The starting design is a nanobody that sets all three of its CDR loops against a mostly helical surface of the target, an HPt domain-containing protein from Desulfobulbales.

Target sequence: MSARQLSDRIRLFLCEQFQLTPDQVAEMMPNFIATLSVHMENLERSLAADDPLVIGKAGHTIKGALLNLGLTDYAELAYAIEKMGKGGDRSADYKALVANLRRLITPLIG

Starting nanobody: QVQLQESGGGLVQAGGSLRLSCAASGSISSFNIMGWYRQAPGKQREFVAISFGSYTRYAGSVKGRFTISRDNAKNTVYLQMNSLEPEDTAVYYCNVQEGLTLYWGQGTQVTVSA

Folding the sequences together gives this model.
């Protein structure tokens, strides 16, 4: 999905669901992008911890940001990371899951 | 589920100040979109202020007089209202966007006398 398609999804969701104006969303968009970028970087850094709970906590944080923007399909990917991580699952391929999420949101956040 | 409770309303003379508080139950972070709205008698509810992270925006009629702020440790958002005018008289509501749901408080009355 392109950067424009993703930002259009966010705009449509916030305007329709939360009665924000297009101007308000346009002004907020750089902050949404910056927030997601920080959370994505933190999730990637969490892979070094060798601790599923740390990874799961970082997954929880980016899931919340994705839900708040109406990106529910991407939030479900982050939720899978959260659930496995908080459940202590050491058999999950966290590196692959995190890389897949990065790839999917890169058009929006760079 | 988020429950919101506004407080700090009351009667004040024109030119005065009030500070509204909105306490949230549950987990609220600085990355939730939070706002203040108001409804005067016989009018539709209107936007006052919004906050997300470091971003804030105000309705033109309150810009420069009202300030939205947060205390993350207390799960509370504030609306500092200065230089109040009779036209600011309304029930003030806070809201929070959490996940796919917009939650509203029950409101607090602000009355500004001439």
């Amino acid at each position: 999905m392109s950067a424009r398609q993703l930002s259009d999804r966010i705009r449509l969701f916030l305007c329709e669901q939360f009665q924000l104006t297009p101007d308000q969303v346009a002004e907020m968009m750089p902050n949404f992008i910056a927030t997601l970028s920080v959370h994505m970087e933190n999730l990637e850094r969490s892979l070094a911890a060798d601790d599923p709970l740390v990874i799961g906590k970082a997954g929880h944080t980016i899931k919340g940001a994705l839900l708040n923007l109406g990106l529910t399909d991407y939030a479900e990917l982050a939720y899978a990371i959260e659930k496995m991580g908080k459940g202590g699952d050491r058999s999950a391929d966290y590196k692959a899951l995190v890389a897949n999420l990065r790839r999917l949101i890169t058009p929006l956040i760079g | 589920q988020v429950q919101l409770q506004e407080s700090g309303g009351g009667l004040v003379q024109a030119g005065g100040s009030l500070r509204l508080s909105c306490a949230a139950s549950g987990s609220i972070s600085s990355f939730n979109i939070m706002g203040w709205y108001r409804q005067a008698p016989g009018k539709q509810r209107e936007f006052v202020a919004i906050s997300f992270g470091s971003y804030t925006r105000y309705a033109g009629s309150v810009k420069g007089r009202f300030t939205i702020s947060r205390d993350n440790a207390k799960n509370t958002v504030y609306l500092q209202m200065n230089s109040l005018e009779p036209e600011d008289t309304a029930v003030y509501y806070c809201n929070v966007q959490e996940g796919l749901t917009l939650y509203w408080g029950q409101g607090t009355q602000v009355t500004v006398s001439a």

Residues are numbered sequentially along each chain, without an antibody scheme. In CDR1, Phe31 rests on target Thr35 and His39, and Ile33 on target Met28 and Phe32. CDR2 gathers around target Glu27 and Met28, while CDR3 reaches target Phe13, Phe18, Asn68 and Thr72. All structures here are computer models, and the effects on binding are predicted from them rather than measured. Each trial mutates the parent sequence, meaning the best nanobody so far.

The first trial is Tyr55Phe, in CDR2, where the tyrosine lies against target Glu27 and Met28 and hydrogen-bonds to the glutamate. The variant ranks higher and becomes the parent sequence. Phenylalanine gives up the bond but keeps both neighbors and adds target Asn31, suggesting that the ring matters more than its hydroxyl.

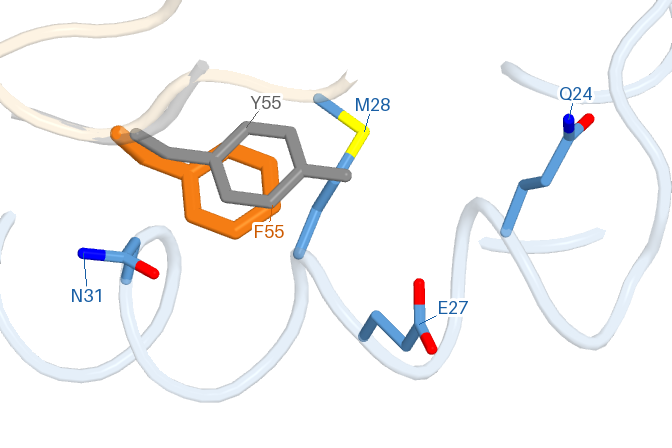
Tyr55Phe beside target Glu27, Met28 and Asn31, with the old side chain in gray, the new one in orange and target residues in blue. Each close-up shows one of several predicted models, with close polar atoms joined by dashes; the description keeps to bonds found in a majority of the models.

Nearby, Arg57Tyr replaces an arginine that forms a salt bridge with target Glu27. This is predicted to strengthen binding greatly, and it is carried forward. The tyrosine hydrogen-bonds to the same glutamate and lies across target Gln24, Glu27 and Met28. A broad ring probably covers this helix better than a flexible, charged chain. CDR1 also shifts, toward target Thr61 and Asn68.

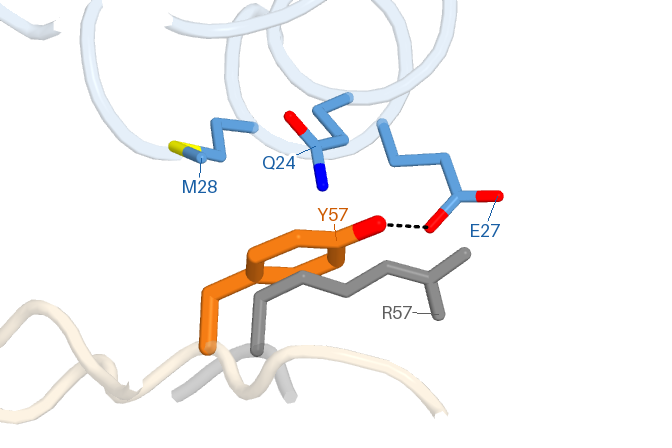
Arg57Tyr with target Gln24, Glu27 and Met28.

Ile33Lys/Tyr57Arg/Leu100Val alters all three loops. Binder Ile33 touches target Phe18, Phe32 and Asn68, Tyr57 holds the contacts just described, and Leu100 meets target Phe13, Leu67 and Thr72. The combination ranks far lower, and the model cannot place it reliably. A charge among phenylalanines and the return of arginine are both plausible costs, but the trial cannot separate the mutations.

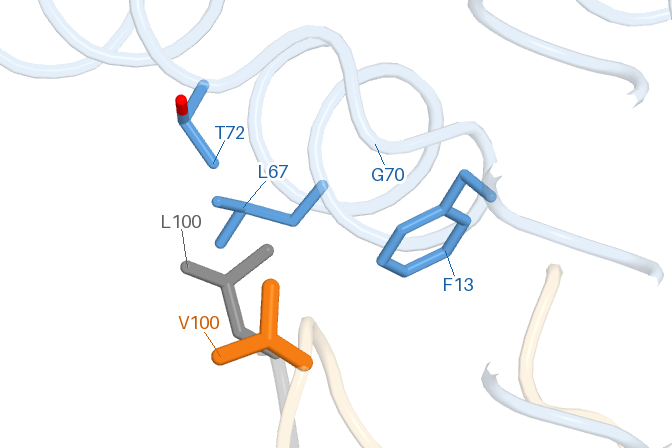
Leu100Val with target Phe13, Leu67 and Thr72.

Leu100Met changes only that CDR3 leucine, whose backbone also hydrogen-bonds to target Gln17. Predicted binding is essentially unchanged, so leucine stays. Methionine preserves the contacts and adds target Gly70, and a flexible hydrophobic chain of similar size seems to serve equally well.

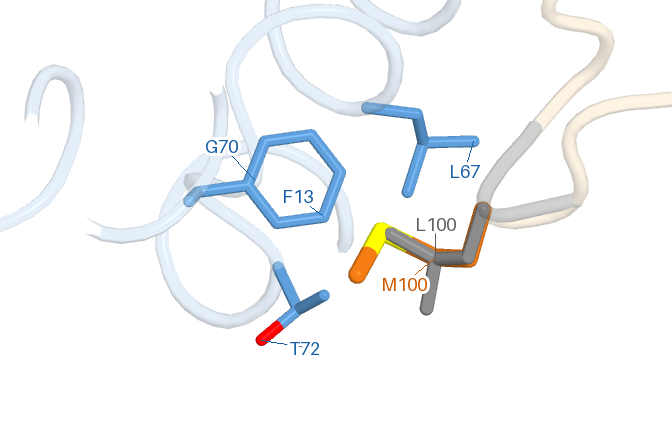
Leu100Met with target Phe13, Leu67, Gly70 and Thr72.

Gln97Ala shortens a CDR3 residue that hydrogen-bonds to target Gln17 and touches target Phe18 and Asn68. It ranks about level with the parent sequence, which is retained. Alanine keeps only the contact with target Phe18. Either the glutamine contributes little, or new contacts elsewhere compensate, such as a hydrogen bond from binder Arg45 to target Gln19.

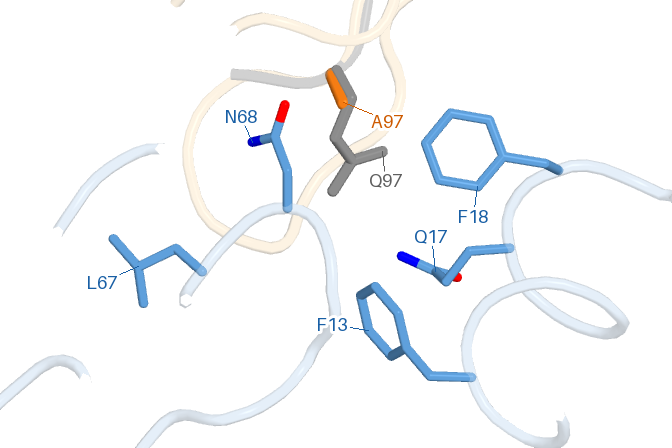
Gln97Ala with target Gln17, Phe18 and Asn68.

In CDR2, Ile50Pro replaces an isoleucine that leans on target Phe18. The result is a much poorer predicted binder, with no dependable docking arrangement. Proline restricts the backbone and lacks an amide hydrogen, so it may distort the strand leading into the loop.

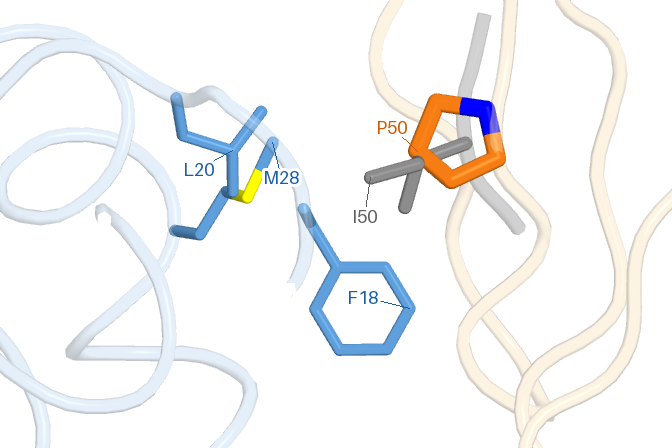
Ile50Pro with target Phe18, Leu20 and Met28.

Phe55Ile exchanges the ring lying on target Met28 and Asn31 for a branched aliphatic chain. Predicted binding weakens sharply. Isoleucine reaches only the asparagine, which suggests that hydrophobicity is insufficient without the shape to cover the methionine too.

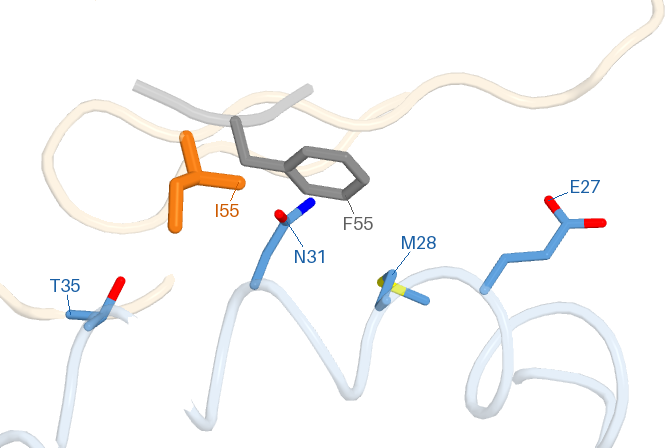
Phe55Ile with target Met28 and Asn31.

Tyr57Trp enlarges the ring that spans target Gln24, Glu27 and Met28. The ranking hardly moves, and tyrosine is kept. Tryptophan still covers target Glu27 and Met28 but makes no hydrogen bond to the glutamate, so aromatic surface appears able to carry this position without that bond.

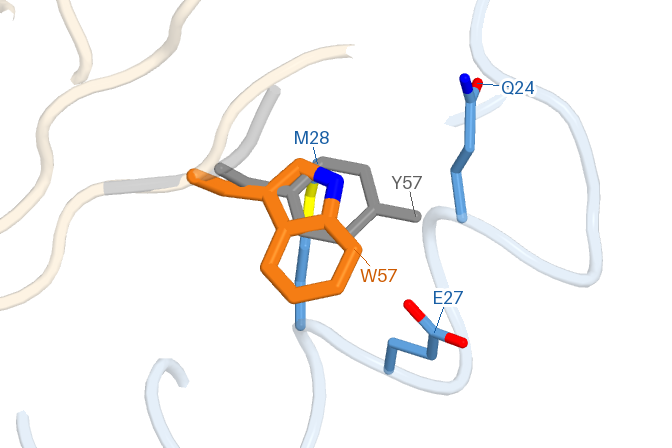
Tyr57Trp with target Gln24, Glu27 and Met28.

Next comes Asn32Met/Ser54Asp/Phe55Tyr. Binder Asn32, in CDR1, only grazes target Asn68; Ser54, in CDR2, has no consistent partner; and Phe55 sits on target Met28 and Asn31. Together the mutations give a better predicted binder, and all three enter the parent sequence. Each new residue has much the same contacts as the old, while a backbone hydrogen bond to target Asn68 passes from binder Ile33 to Phe31. The contacts do not explain the gain, and no single mutation can be credited.

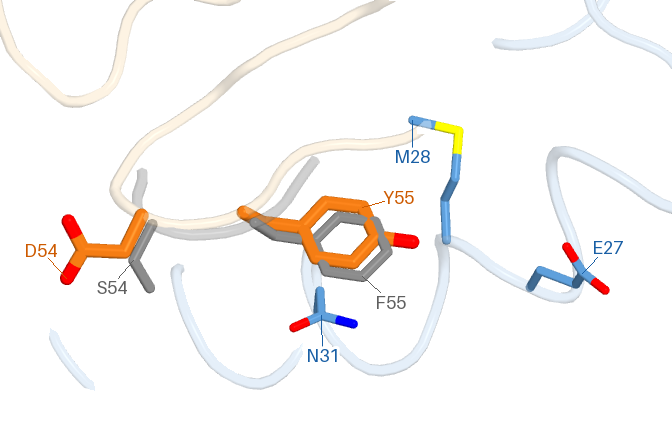
Phe55Tyr and Ser54Asp with target Glu27, Met28 and Asn31.

Ile33Leu moves the branch point of the CDR1 side chain that meets target Phe18, Phe32 and Asn68. This variant ranks lower. Leucine keeps those partners and takes over the backbone bond to target Asn68 from binder Phe31, while binder Phe52 slides from target Asn31 toward Thr35 and Leu69. The altered shape may disturb neighboring packing, though no clear cause emerges.

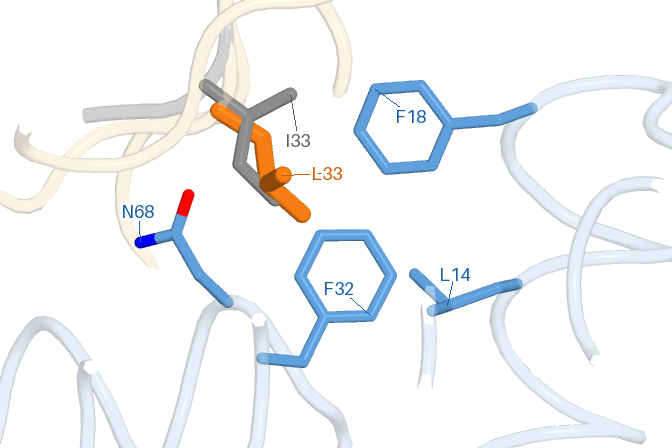
Ile33Leu with target Phe18, Phe32 and Asn68.

Tyr55Val puts a small branched residue in place of the ring on target Met28 and Asn31. It is predicted to weaken binding greatly. Like isoleucine before it, valine touches only the asparagine, and binder Ile33, Ile50 and Phe52 lose contacts as well. The ring may therefore help seat the surrounding interface.

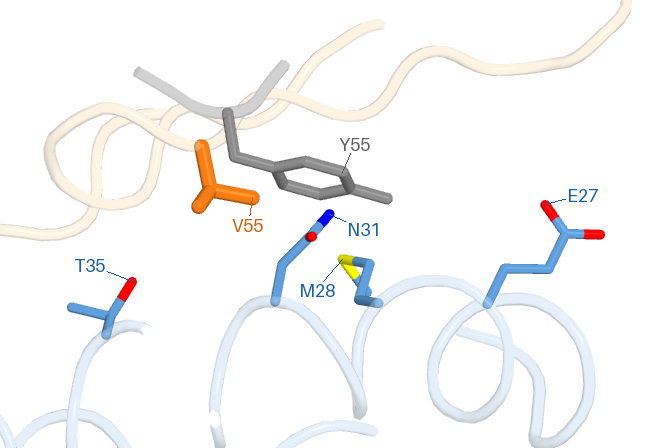
Tyr55Val with target Met28 and Asn31.

Gln97Leu removes the amide from a residue that now touches target Gln17 and Phe18 and hydrogen-bonds to the former. The mutant is a poorer predicted binder. Leucine contacts target Phe13, Phe18 and Asn68, and binder Leu100 loses its backbone bond to target Gln17. Since alanine is tolerated in an earlier parent sequence, the cost more likely comes from leucine's bulk repositioning CDR3 than from the missing amide.

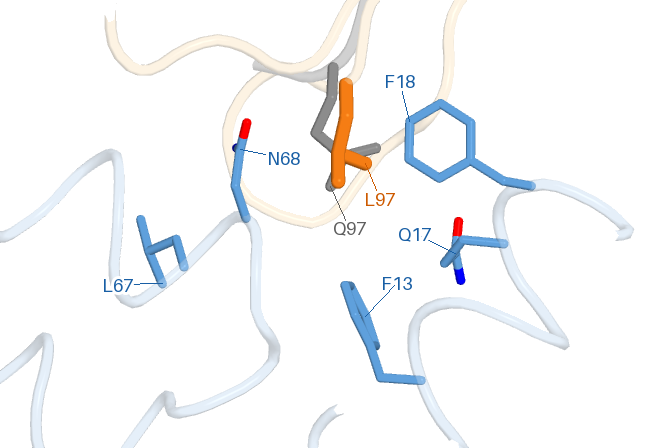
Gln97Leu with target Phe13, Gln17, Phe18 and Asn68.

Ile50Leu/Tyr55Ser/Gln97Met changes that same glutamine along with two CDR2 residues: Ile50, on target Phe18 and Met28, and Tyr55, on target Met28 and Asn31. It ranks far below the parent sequence. Neither new CDR2 residue reaches target Met28, and binder Met97 lacks the bond to target Gln17. Losing the ring fits the earlier results at position 55, although the other mutations may contribute.

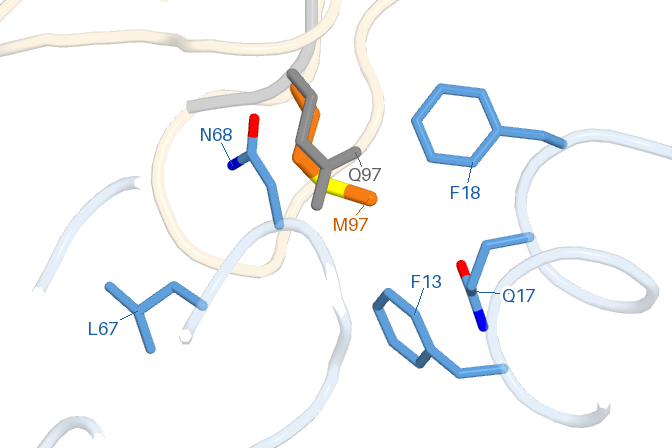
Gln97Met with target Phe13, Gln17, Phe18 and Asn68.

Tyr57Leu places an aliphatic chain where tyrosine covers target Gln24, Glu27 and Met28. Predicted binding weakens. Leucine touches the same residues without the hydrogen bond to the glutamate. Tryptophan also lacks that bond yet holds its rank, so the missing aromatic face is the likelier explanation.

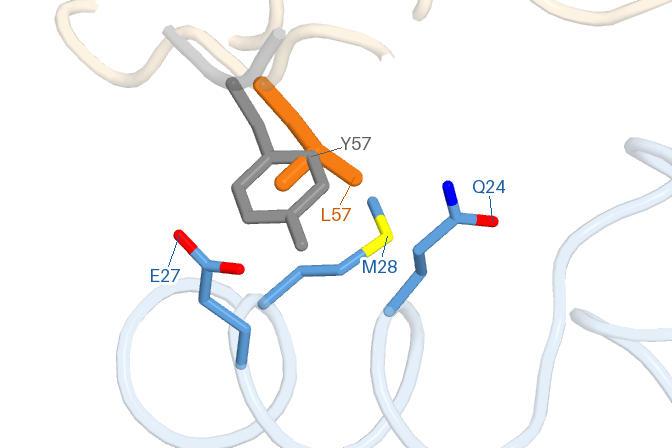
Tyr57Leu with target Gln24, Glu27 and Met28.

Met32Asn/Tyr57Arg/Leu102Ile replaces the same tyrosine, a methionine that brushes target Asn68, and a CDR3 leucine on target Phe18. A much poorer predicted binder results. Asparagine remains marginal, isoleucine adds target Gln17, and arginine regains its salt bridge to target Glu27 but leaves target Met28. The earlier comparison at position 57 makes arginine a likely cost, though its share is unknown.

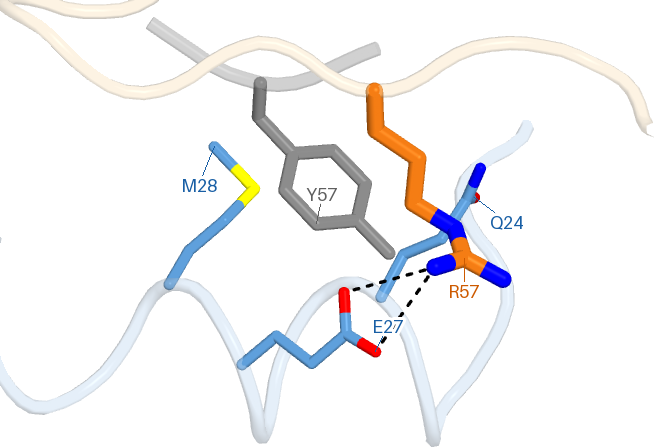
Tyr57Arg with target Gln24, Glu27 and Met28.

In Tyr55Val/Leu100Trp/Thr101Ser, the outgoing tyrosine rests on target Met28 and Asn31, the leucine on target Phe13, Leu67 and Thr72, and the threonine only lightly on target Gln17. The design ranks far lower. Valine again misses target Met28, tryptophan loses target Phe13 and the backbone bond to Gln17, and serine finds no lasting contact. Tyr55Val alone causes a large drop, so the other two mutations cannot be judged here.

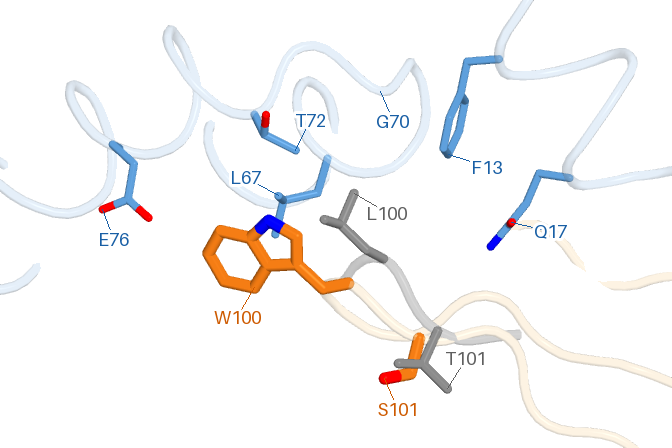
Leu100Trp and Thr101Ser with target Phe13, Gln17, Leu67 and Thr72.

Leu102Ile, now by itself, alters the CDR3 leucine that rests on target Phe18. This is predicted to weaken binding severely. Isoleucine touches target Gln17 as well as Phe18, while binder Gln97 loses both its packing and its hydrogen bond with target Gln17. Branching nearer the backbone may crowd the loop, but the lost contacts alone do not explain so large a drop, since Gln97Ala gives them up too.

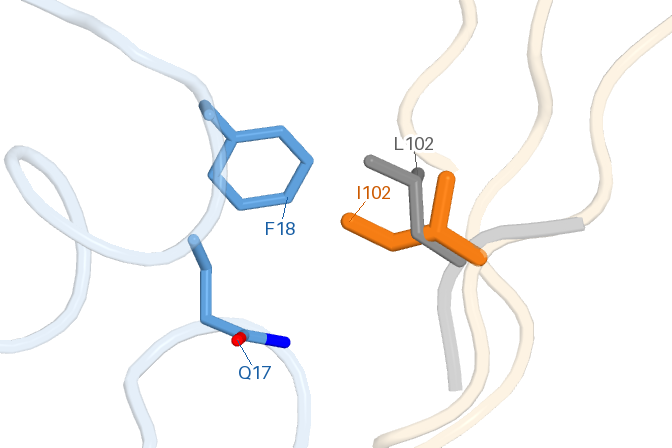
Leu102Ile with target Gln17 and Phe18.

Phe52Tyr/Tyr57Arg/Leu102Ile adds a hydroxyl to the CDR2 ring on target Asn31 and Phe32, and replaces the tyrosine over target Glu27 and the leucine on target Phe18. It ranks far lower, and its position on the target is uncertain. Two of these mutations are already unfavorable separately, so little can be inferred about Phe52Tyr.

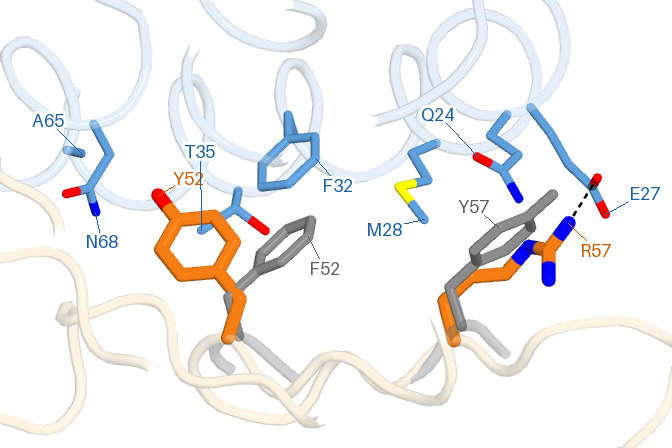
Tyr57Arg and Phe52Tyr with target Gln24, Glu27, Met28 and Phe32.

The best design overall is the parent sequence established in the ninth trial, Asn32Met/Ser54Asp/Arg57Tyr relative to the start, with position 55 back at tyrosine. It ranks far higher than the starting nanobody, and its interface is modelled with confidence.

Final nanobody: QVQLQESGGGLVQAGGSLRLSCAASGSISSFMIMGWYRQAPGKQREFVAISFGDYTYYAGSVKGRFTISRDNAKNTVYLQMNSLEPEDTAVYYCNVQEGLTLYWGQGTQVTVSA

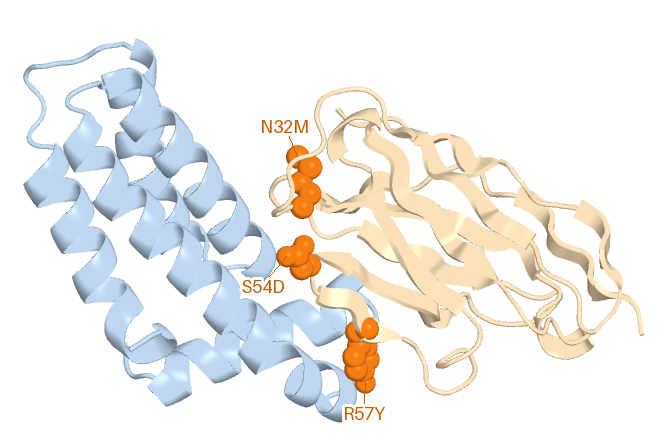
The final complex, with the target in pale blue, the binder in pale orange and side chains that differ from the start as orange spheres.

Against this target, the predictions favor aromatic rings at binder positions 55 and 57, covering the helix around target Met28. Phenylalanine or tyrosine suits position 55, and tyrosine or tryptophan suits 57. Around target Phe18, they favor particular hydrophobic shapes: isoleucine at binder positions 33 and 50, and leucine at 102. Binder position 100 accepts leucine or methionine against target Phe13, Leu67 and Thr72, while 97 accepts glutamine or alanine. Binder Phe31, Tyr37, Phe47 and Phe52 complete the modelled interface but are not tested singly, and Met32 and Asp54 are supported only as part of a combination.

The predictions argue against small or branched residues at binder position 55, arginine or leucine at 57, proline at 50 and leucine at 97. They also warn against treating leucine and isoleucine as interchangeable at 33 and 102, where shape appears to matter as well as hydrophobicity.